# Fitting an antibody Fv to a PaaI family thioesterase

The site on this PaaI family thioesterase from Pseudomonadota poses a problem of mixed chemistry. Across a helix, several strands and their loops, acidic and basic side chains lie among threonines, prolines and aliphatic residues. A binder must cover the nonpolar surface while accommodating both kinds of charge. All structures and binding effects described here come from computation rather than measurement.

Target sequence: MTPALAQAFLSENFAPWVLALNPTVTEIGERGTTLSIPITPELNRTGGIVSGQAITALADTAMVLACGGHLGAMTPVGTVTLDTQFLRPASGDGLRAVAEVTRAGRSMIFARCTVIAEPRGTPVAMATATFAR

Starting Fv: VH: DVQLQESGPSLVKPSQTLSLTCSVTGDSLEYFDPSWIRKFPGNRLEYMGYVSYTGSTNYNPSLKSRISITRDTSKNQYYLDLNSVTTEDTATYYCANKQSEYWGQGTLVTVSA VL: DIVLTQSPATLSVTPGNSVSLSCRASQSVSKYLHWYQQKSHESPRLLIKFATILASGIPSRFSGSGSGTDFTLSINSVETEDFGMYFCQQQGDSPYTFGGGTKLEIK

In silico complex, binder last:
Amino acid sequence: MTPALAQAFLSENFAPWVLALNPTVTEIGERGTTLSIPITPELNRTGGIVSGQAITALADTAMVLACGGHLGAMTPVGTVTLDTQFLRPASGDGLRAVAEVTRAGRSMIFARCTVIAEPRGTPVAMATATFAR
Amino acid sequence: DVQLQESGPSLVKPSQTLSLTCSVTGDSLEYFDPSWIRKFPGNRLEYMGYVSYTGSTNYNPSLKSRISITRDTSKNQYYLDLNSVTTEDTATYYCANKQSEYWGQGTLVTVSA
Amino acid sequence: DIVLTQSPATLSVTPGNSVSLSCRASQSVSKYLHWYQQKSHESPRLLIKFATILASGIPSRFSGSGSGTDFTLSINSVETEDFGMYFCQQQGDSPYTFGGGTKLEIK
Repeated sequence: MTPALAQAFLSENFAPWVLALNPTVTEIGERGTTLSIPITPELNRTGGIVSGQAITALADTAMVLACGGHLGAMTPVGTVTLDTQFLRPASGDGLRAVAEVTRAGRSMIFARCTVIAEPRGTPVAMATATFAR
Repeated sequence: DVQLQESGPSLVKPSQTLSLTCSVTGDSLEYFDPSWIRKFPGNRLEYMGYVSYTGSTNYNPSLKSRISITRDTSKNQYYLDLNSVTTEDTATYYCANKQSEYWGQGTLVTVSA
Repeated sequence: DIVLTQSPATLSVTPGNSVSLSCRASQSVSKYLHWYQQKSHESPRLLIKFATILASGIPSRFSGSGSGTDFTLSINSVETEDFGMYFCQQQGDSPYTFGGGTKLEIK
């Protein structure tokens, strides 16, 4: 699994509104997956900070891709839980979601994600998810 | 903002090891992936390699047996070691992040007897 | 290794005119193509990332297009501060590689 192959999968299989975030896969593999988006005015809420909905959509997408990266192939998964903690207001030039699988069992995959605002390198959110295989 | 600065010797003798340090500042560097890039005389740029925040390395195969990129996250310092240098290793050395978005100012290293 | 061929090697232009710089990859790099400007005695400056995304702080007269093997950096209404070297870089496959550069100079 390479970033270019994962980018193609993302483009072919995710809803147009998710793709409107302009996401780019910059790393994918067994140990971790990174997904980046630019921060644009369309993502901001009142006060000029990135909306929690955009951050959550980014983190969820990154963790779904991380499942495929960990397994070496994209496998159908269903989201069972998704929990996002917003640590700080998010602003800057872009967001980088760093996702990893913490455990892949026969029935369930457990993942986590840290969302970082660039260029400062500020962790702005943490998410966890479980997926059914 | 993430900022980077190179330090180290400007002159190294052939067959020795070239050692450079990159000092990095930023809000949190837990997920910073340092890289080294060099520019030869004549404007040719070469991506030397990176080390990821997980500790995994990716080195240019042309340098694989000679290069080591390491980190000391407690000091926010990252290191380039290039063994067995020759005059062909004379270049300006830049530290950067993996994606080549943030660059240091560069340091010229001359390899000469 | 993926070879990036930049053309032309040198481009002379009168300020106010528009130009396009080419970068061609020996095999597909998808969108993983970045453009840099480097002036004398300075570090490279990122202009365009992922073929089309304008980097922070870069004037809107710069734009990028292309995907796969053929990429273009466009500068609308060149200003005197734009003269210098321009490099493309691919990160679609390891080792990551740079083009040989295009020198943009005043006519």

Heavy- and light-chain residues carry the prefixes H: and L:, and target residues carry none. Numbering is sequential along each chain and follows no antibody scheme. Each design is made from, and compared with, the current lead, initially the starting Fv.

## L:Tyr32Asn/L:Ser56Asp

With L:Tyr32Asn/L:Ser56Asp, the modelled interface deteriorates sharply, and the Fv has no reliable placement. In the current lead, L:Tyr32 of CDR-L1 covers Pro3, Ala4, Thr24 and Val25 and hydrogen-bonds to Gln7 and the target backbone. L:Ser56 of CDR-L2 hydrogen-bonds to the target's Asp93. Asparagine offers less nonpolar surface, and the new aspartate could repel Asp93, so either mutation may be responsible.

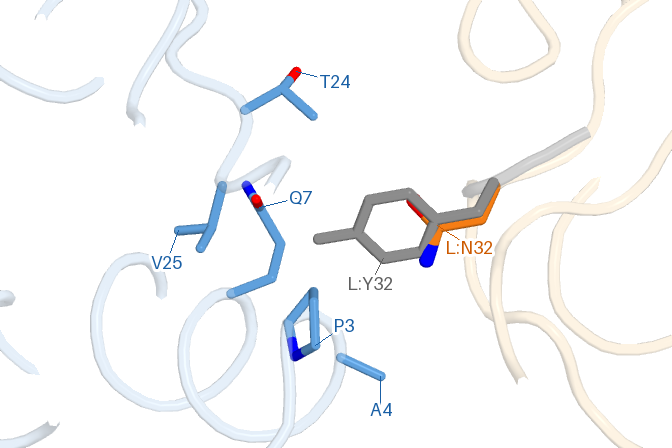
L:Tyr32Asn overlaid on the earlier pose near Pro3, Ala4 and Thr24, with the old side chain gray, the new one orange and target residues blue. These views use one predicted model apiece and draw its polar contacts as dashes; the discussion ignores those that don't recur across predictions.

## H:Asp27Gln/H:Asp33Arg

This pair of CDR-H1 mutations is predicted to impair binding severely. H:Asp27 normally rests against Arg120, sharing a backbone hydrogen bond with it, and also hydrogen-bonds to Thr122. H:Asp33 lies near the like-charged Glu27. Although arginine might seem a suitable partner for Glu27, no dependable pose emerges, and the two effects cannot be separated.

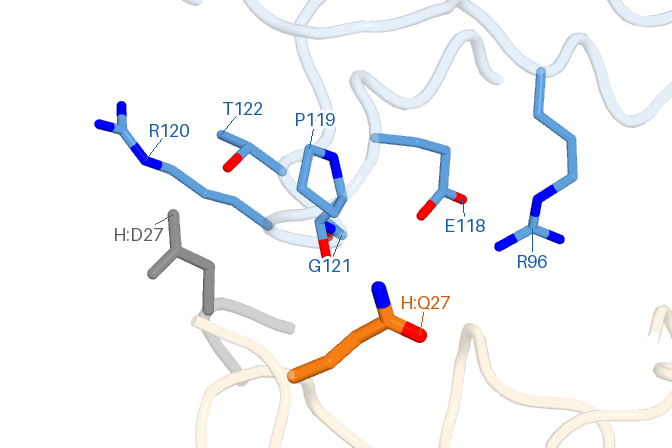
H:Asp27Gln overlaid on the earlier pose beside Arg96 and the stretch from Glu118 to Thr122.

## L:Ser30Glu

L:Ser30Glu is predicted to impair binding. The CDR-L1 serine only grazes Ala4, whereas glutamate lies against Gln7. The neighbouring L:Lys31 loses its own packing on Gln7, though it gains a hydrogen bond to the Pro23 backbone. The glutamate may be displacing a useful contact without finding a partner for its charge.

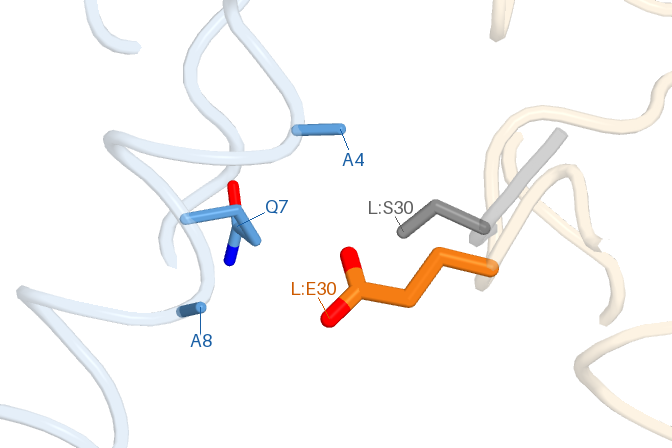
L:Ser30Glu beside Ala4, Gln7 and Ala8.

## H:Tyr53Ala

The modelled interface deteriorates greatly with H:Tyr53Ala. The CDR-H2 tyrosine covers Val98, while alanine makes no lasting contact. H:Tyr31 also loses its contact with Val98 and its hydrogen bond to Thr114, picking up Pro123 instead. The ring at H:53 therefore appears both to bury nonpolar surface and to support nearby packing.

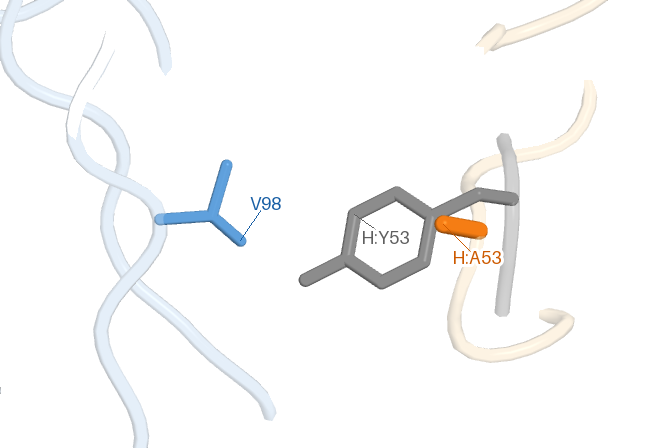
H:Tyr53Ala opposite Val98.

## H:Asp33Lys

On its own, H:Asp33Lys is predicted to weaken binding drastically. It removes the like-charge pairing with Glu27, yet leaves the Fv without a credible pose. Arg96 is also nearby and may repel a cation here, an interpretation consistent with the earlier arginine design.

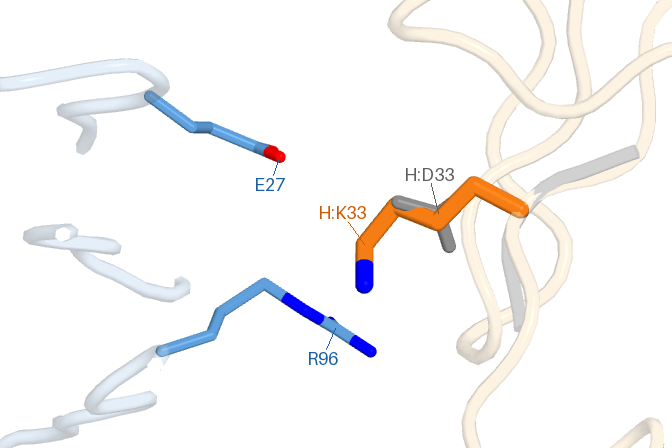
H:Asp33Lys overlaid on the earlier pose with Glu27 and Arg96.

## L:Lys31Arg

L:Lys31Arg improves the modelled interface and becomes the current lead. Like lysine, this CDR-L1 arginine lies against Gln7 and Thr24 and hydrogen-bonds to Thr24. It adds hydrogen bonds to Asn22 and the Pro23 backbone, while L:Ile53 gains contact with Pro38. The guanidinium group, with its several donors, probably suits this cluster of neutral acceptors better than an amine does.

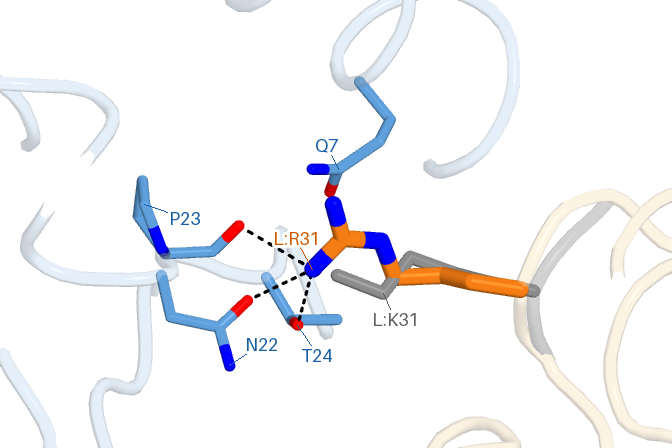
L:Lys31Arg among Gln7, Asn22, Pro23 and Thr24.

## H:Tyr50Leu/H:Ser52Asp

A large loss of predicted binding follows H:Tyr50Leu/H:Ser52Asp. Both original CDR-H2 residues merely brush Glu27, but the mutant has no trustworthy pose. Aspartate may repel Glu27, or removing the ring may disturb the loop's support; the contacts do not settle which.

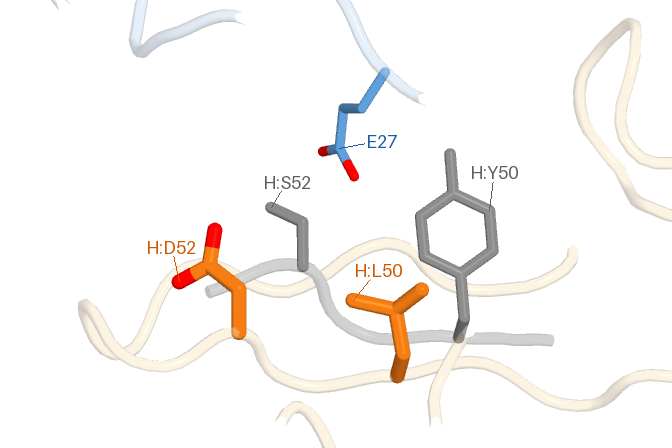
H:Tyr50Leu/H:Ser52Asp near Glu27.

## H:Tyr53Phe

H:Tyr53Phe leaves predicted binding essentially unchanged and is not retained. Phenylalanine still covers Val98, although some surrounding contacts lapse, including that of H:Tyr31 with the same valine. Set beside the alanine result, this suggests that the ring matters and its hydroxyl is dispensable.

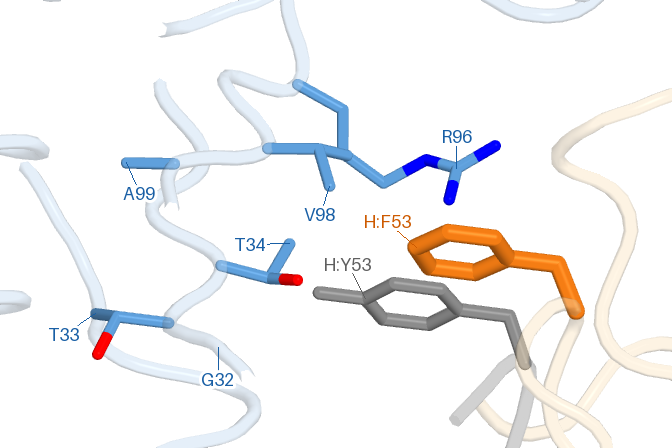
H:Tyr53Phe near Thr34, Arg96 and Val98.

## H:Asp27Glu

The modelled interface deteriorates with H:Asp27Glu. In the current lead, the aspartate forms a salt bridge with Arg120 and hydrogen-bonds to Thr122. Glutamate instead pairs with Arg96, touches Gly121 and approaches Glu118, while H:Ser28 loses Pro123. The extra methylene seems to carry the charge away from its original partners and toward another acid.

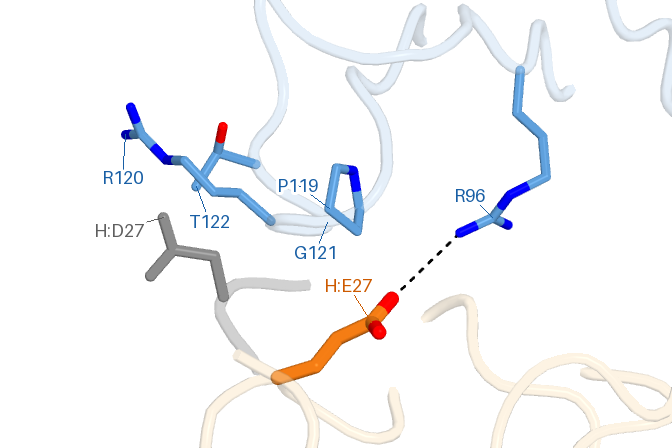
H:Asp27Glu with Arg96, Arg120, Gly121 and Thr122.

## L:Ile53Gln

The modelled interface holds roughly steady with L:Ile53Gln, so the current lead stays. Either CDR-L2 side chain rests on Pro38, suggesting that this contact does not require a strictly hydrophobic residue.

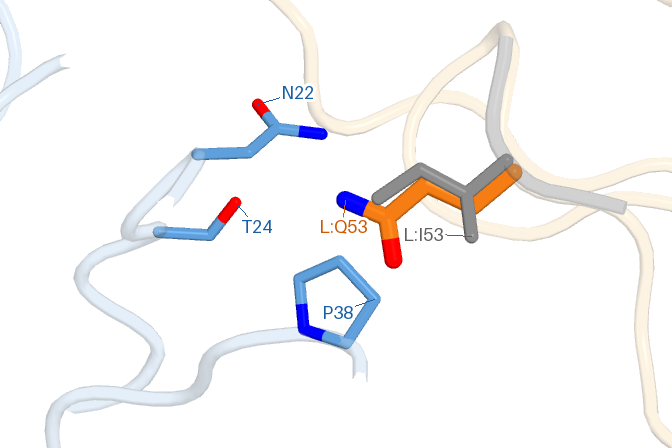
L:Ile53Gln near Asn22, Thr24 and Pro38.

## H:Tyr53Ala/H:Tyr102Glu

Combining H:Tyr53Ala with H:Tyr102Glu is predicted to impair binding heavily. Neither replacement keeps a stable contact. Lost are the packing on Val98 and, from H:Tyr102 in CDR-H3, the packing on Pro119 and hydrogen bond to Glu118. Because H:Tyr53Ala was already very damaging alone, the glutamate's share remains unknown.

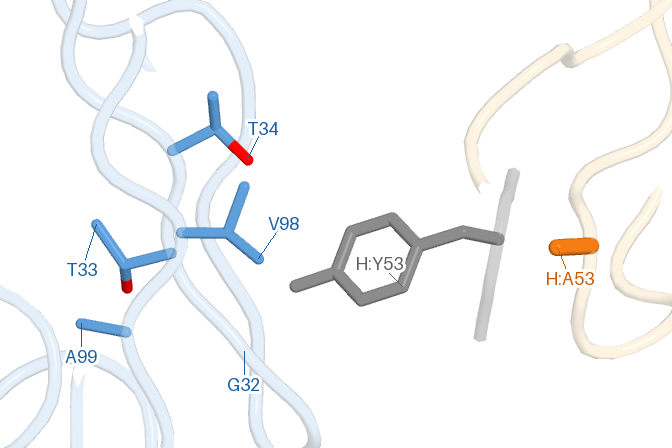
H:Tyr53Ala near Thr34, Val98 and Ala99.

## H:Asp33Glu/H:Gln99Glu

H:Asp33Glu/H:Gln99Glu is predicted to improve binding, and both mutations enter the current lead. Where H:Asp33 sat near Glu27, the longer glutamate forms a salt bridge with Arg96. H:Glu99 in CDR-H3, like the glutamine before it, scarcely meets Thr26. H:Ser28 gains a backbone hydrogen bond with Arg120, but the H:Asp27–Arg120 salt bridge and the H:Tyr102–Glu118 hydrogen bond disappear. Pairing with Arg96 is a plausible explanation that also fits the poor results with cations at H:33, although neither mutation is tested alone.

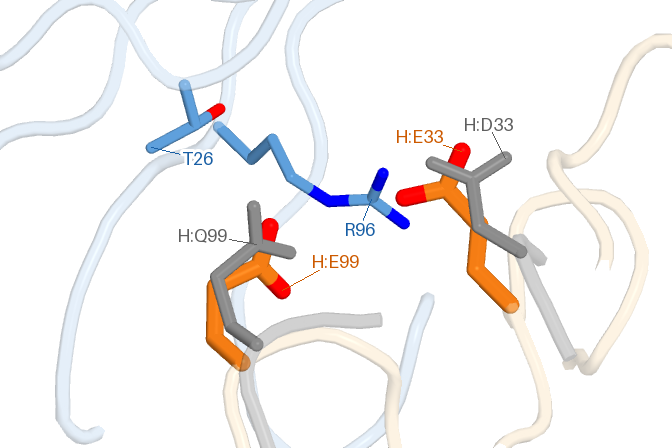
H:Asp33Glu/H:Gln99Glu with Thr26 and Arg96.

## L:Tyr32Leu

The modelled interface improves with L:Tyr32Leu, which is carried forward. Leucine keeps the packing on Pro3, Ala4 and Thr24 but gives up Val25 and the tyrosine's hydrogen bonds to the target backbone. In the heavy chain, H:Asp27 regains its Arg120 salt bridge while losing its hydrogen bond to Thr122, and H:Tyr31 reaches Pro123. A compact hydrophobic side chain may let the Fv settle more favorably. Asparagine, tried only alongside another mutation, lacks that nonpolar character.

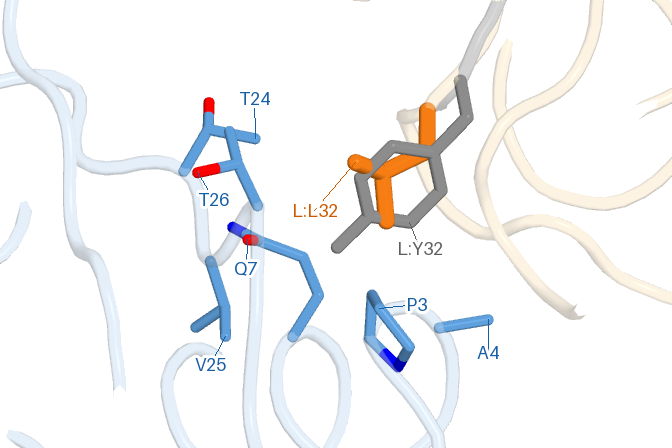
L:Tyr32Leu beside Pro3, Ala4, Thr24 and Val25.

## H:Asp27Tyr/H:Tyr102Phe

Predicted binding is about the same with H:Asp27Tyr/H:Tyr102Phe, and the pair is not adopted. H:Tyr27 gives up the Arg120 salt bridge, but lies along the stretch from Glu118 to Gly121 and hydrogen-bonds to Arg96 and Glu118. H:Phe102 preserves the contact with Pro119. Broader packing may compensate for the missing ion pair, so a charge at H:27 appears not to be essential.

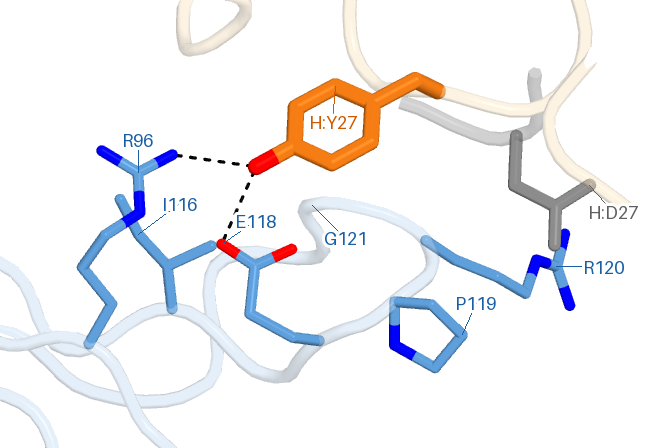
H:Asp27Tyr, with the earlier binder overlaid on the new pose, near Arg96 and the stretch from Glu118 to Gly121.

## L:Asp93Gly

L:Asp93Gly is predicted to impair binding. The CDR-L3 aspartate rests against Thr2, a contact glycine cannot sustain. Despite a few new light-chain contacts, H:Lys98 loses its packing on Glu27 and its hydrogen bond to the Thr26 backbone. A more flexible loop might contribute, but these distant changes have no evident cause.

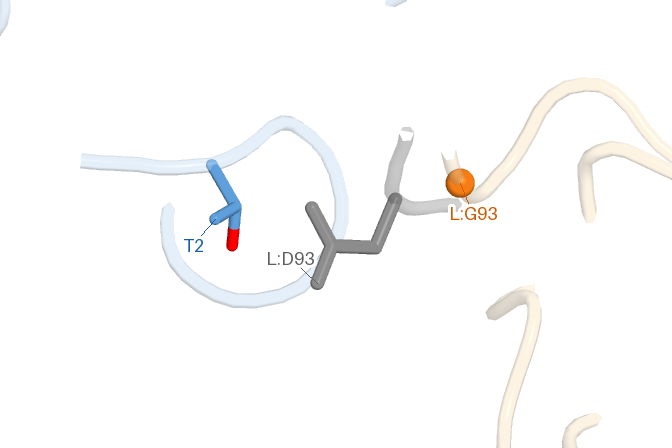
L:Asp93Gly beside Thr2.

## The resulting Fv and the preferences of the site

The best design carries L:Lys31Arg, H:Asp33Glu/H:Gln99Glu and L:Tyr32Leu. Its interface is modelled with confidence and is greatly improved over that of the starting Fv.

Final Fv: VH: DVQLQESGPSLVKPSQTLSLTCSVTGDSLEYFEPSWIRKFPGNRLEYMGYVSYTGSTNYNPSLKSRISITRDTSKNQYYLDLNSVTTEDTATYYCANKESEYWGQGTLVTVSA VL: DIVLTQSPATLSVTPGNSVSLSCRASQSVSRLLHWYQQKSHESPRLLIKFATILASGIPSRFSGSGSGTDFTLSINSVETEDFGMYFCQQQGDSPYTFGGGTKLEIK

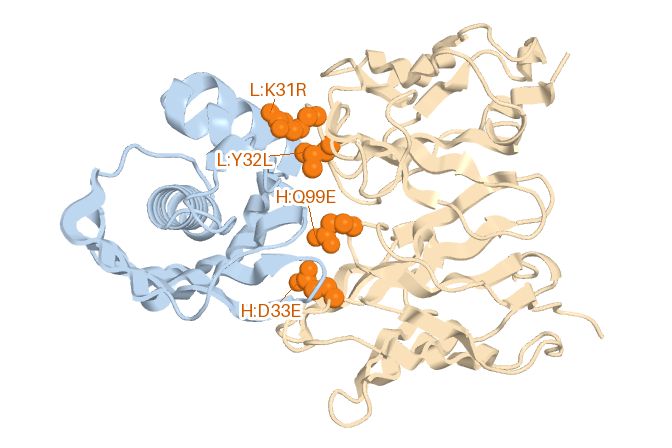
The final complex, with the target pale blue, the binder pale orange and the side chains that differ from the start as orange spheres.

The predictions favor nonpolar cover in two regions. On the strands, H:Tyr31 spans Val98, Thr114 and Ile116, and H:53 needs a large side chain over Val98, with tyrosine and phenylalanine both serving. Against Pro3, Ala4 and Thr24, leucine is preferred to tyrosine at L:32. H:Tyr102 on Pro119 and L:Phe50 on Thr24 and Thr26 extend this packing.

Polar contacts appear to depend on reach as well as charge. The models favor arginine at L:31 for Asn22 and Thr24, and glutamate at H:33 for Arg96, the latter tested only together with H:Glu99. Glu27 is met by a salt bridge from H:Lys98 and a hydrogen bond from H:Tyr50. At H:27, aspartate suits Arg120, and tyrosine is an alternative in combination with H:Phe102.

The predictions argue against a cation at H:33, alanine at H:53, glutamate at H:27 or L:30, and glycine at L:93. The pairs L:Tyr32Asn/L:Ser56Asp and H:Tyr50Leu/H:Ser52Asp, each placing a new acid near a target acid, are also disfavored, although the individual mutations remain untested.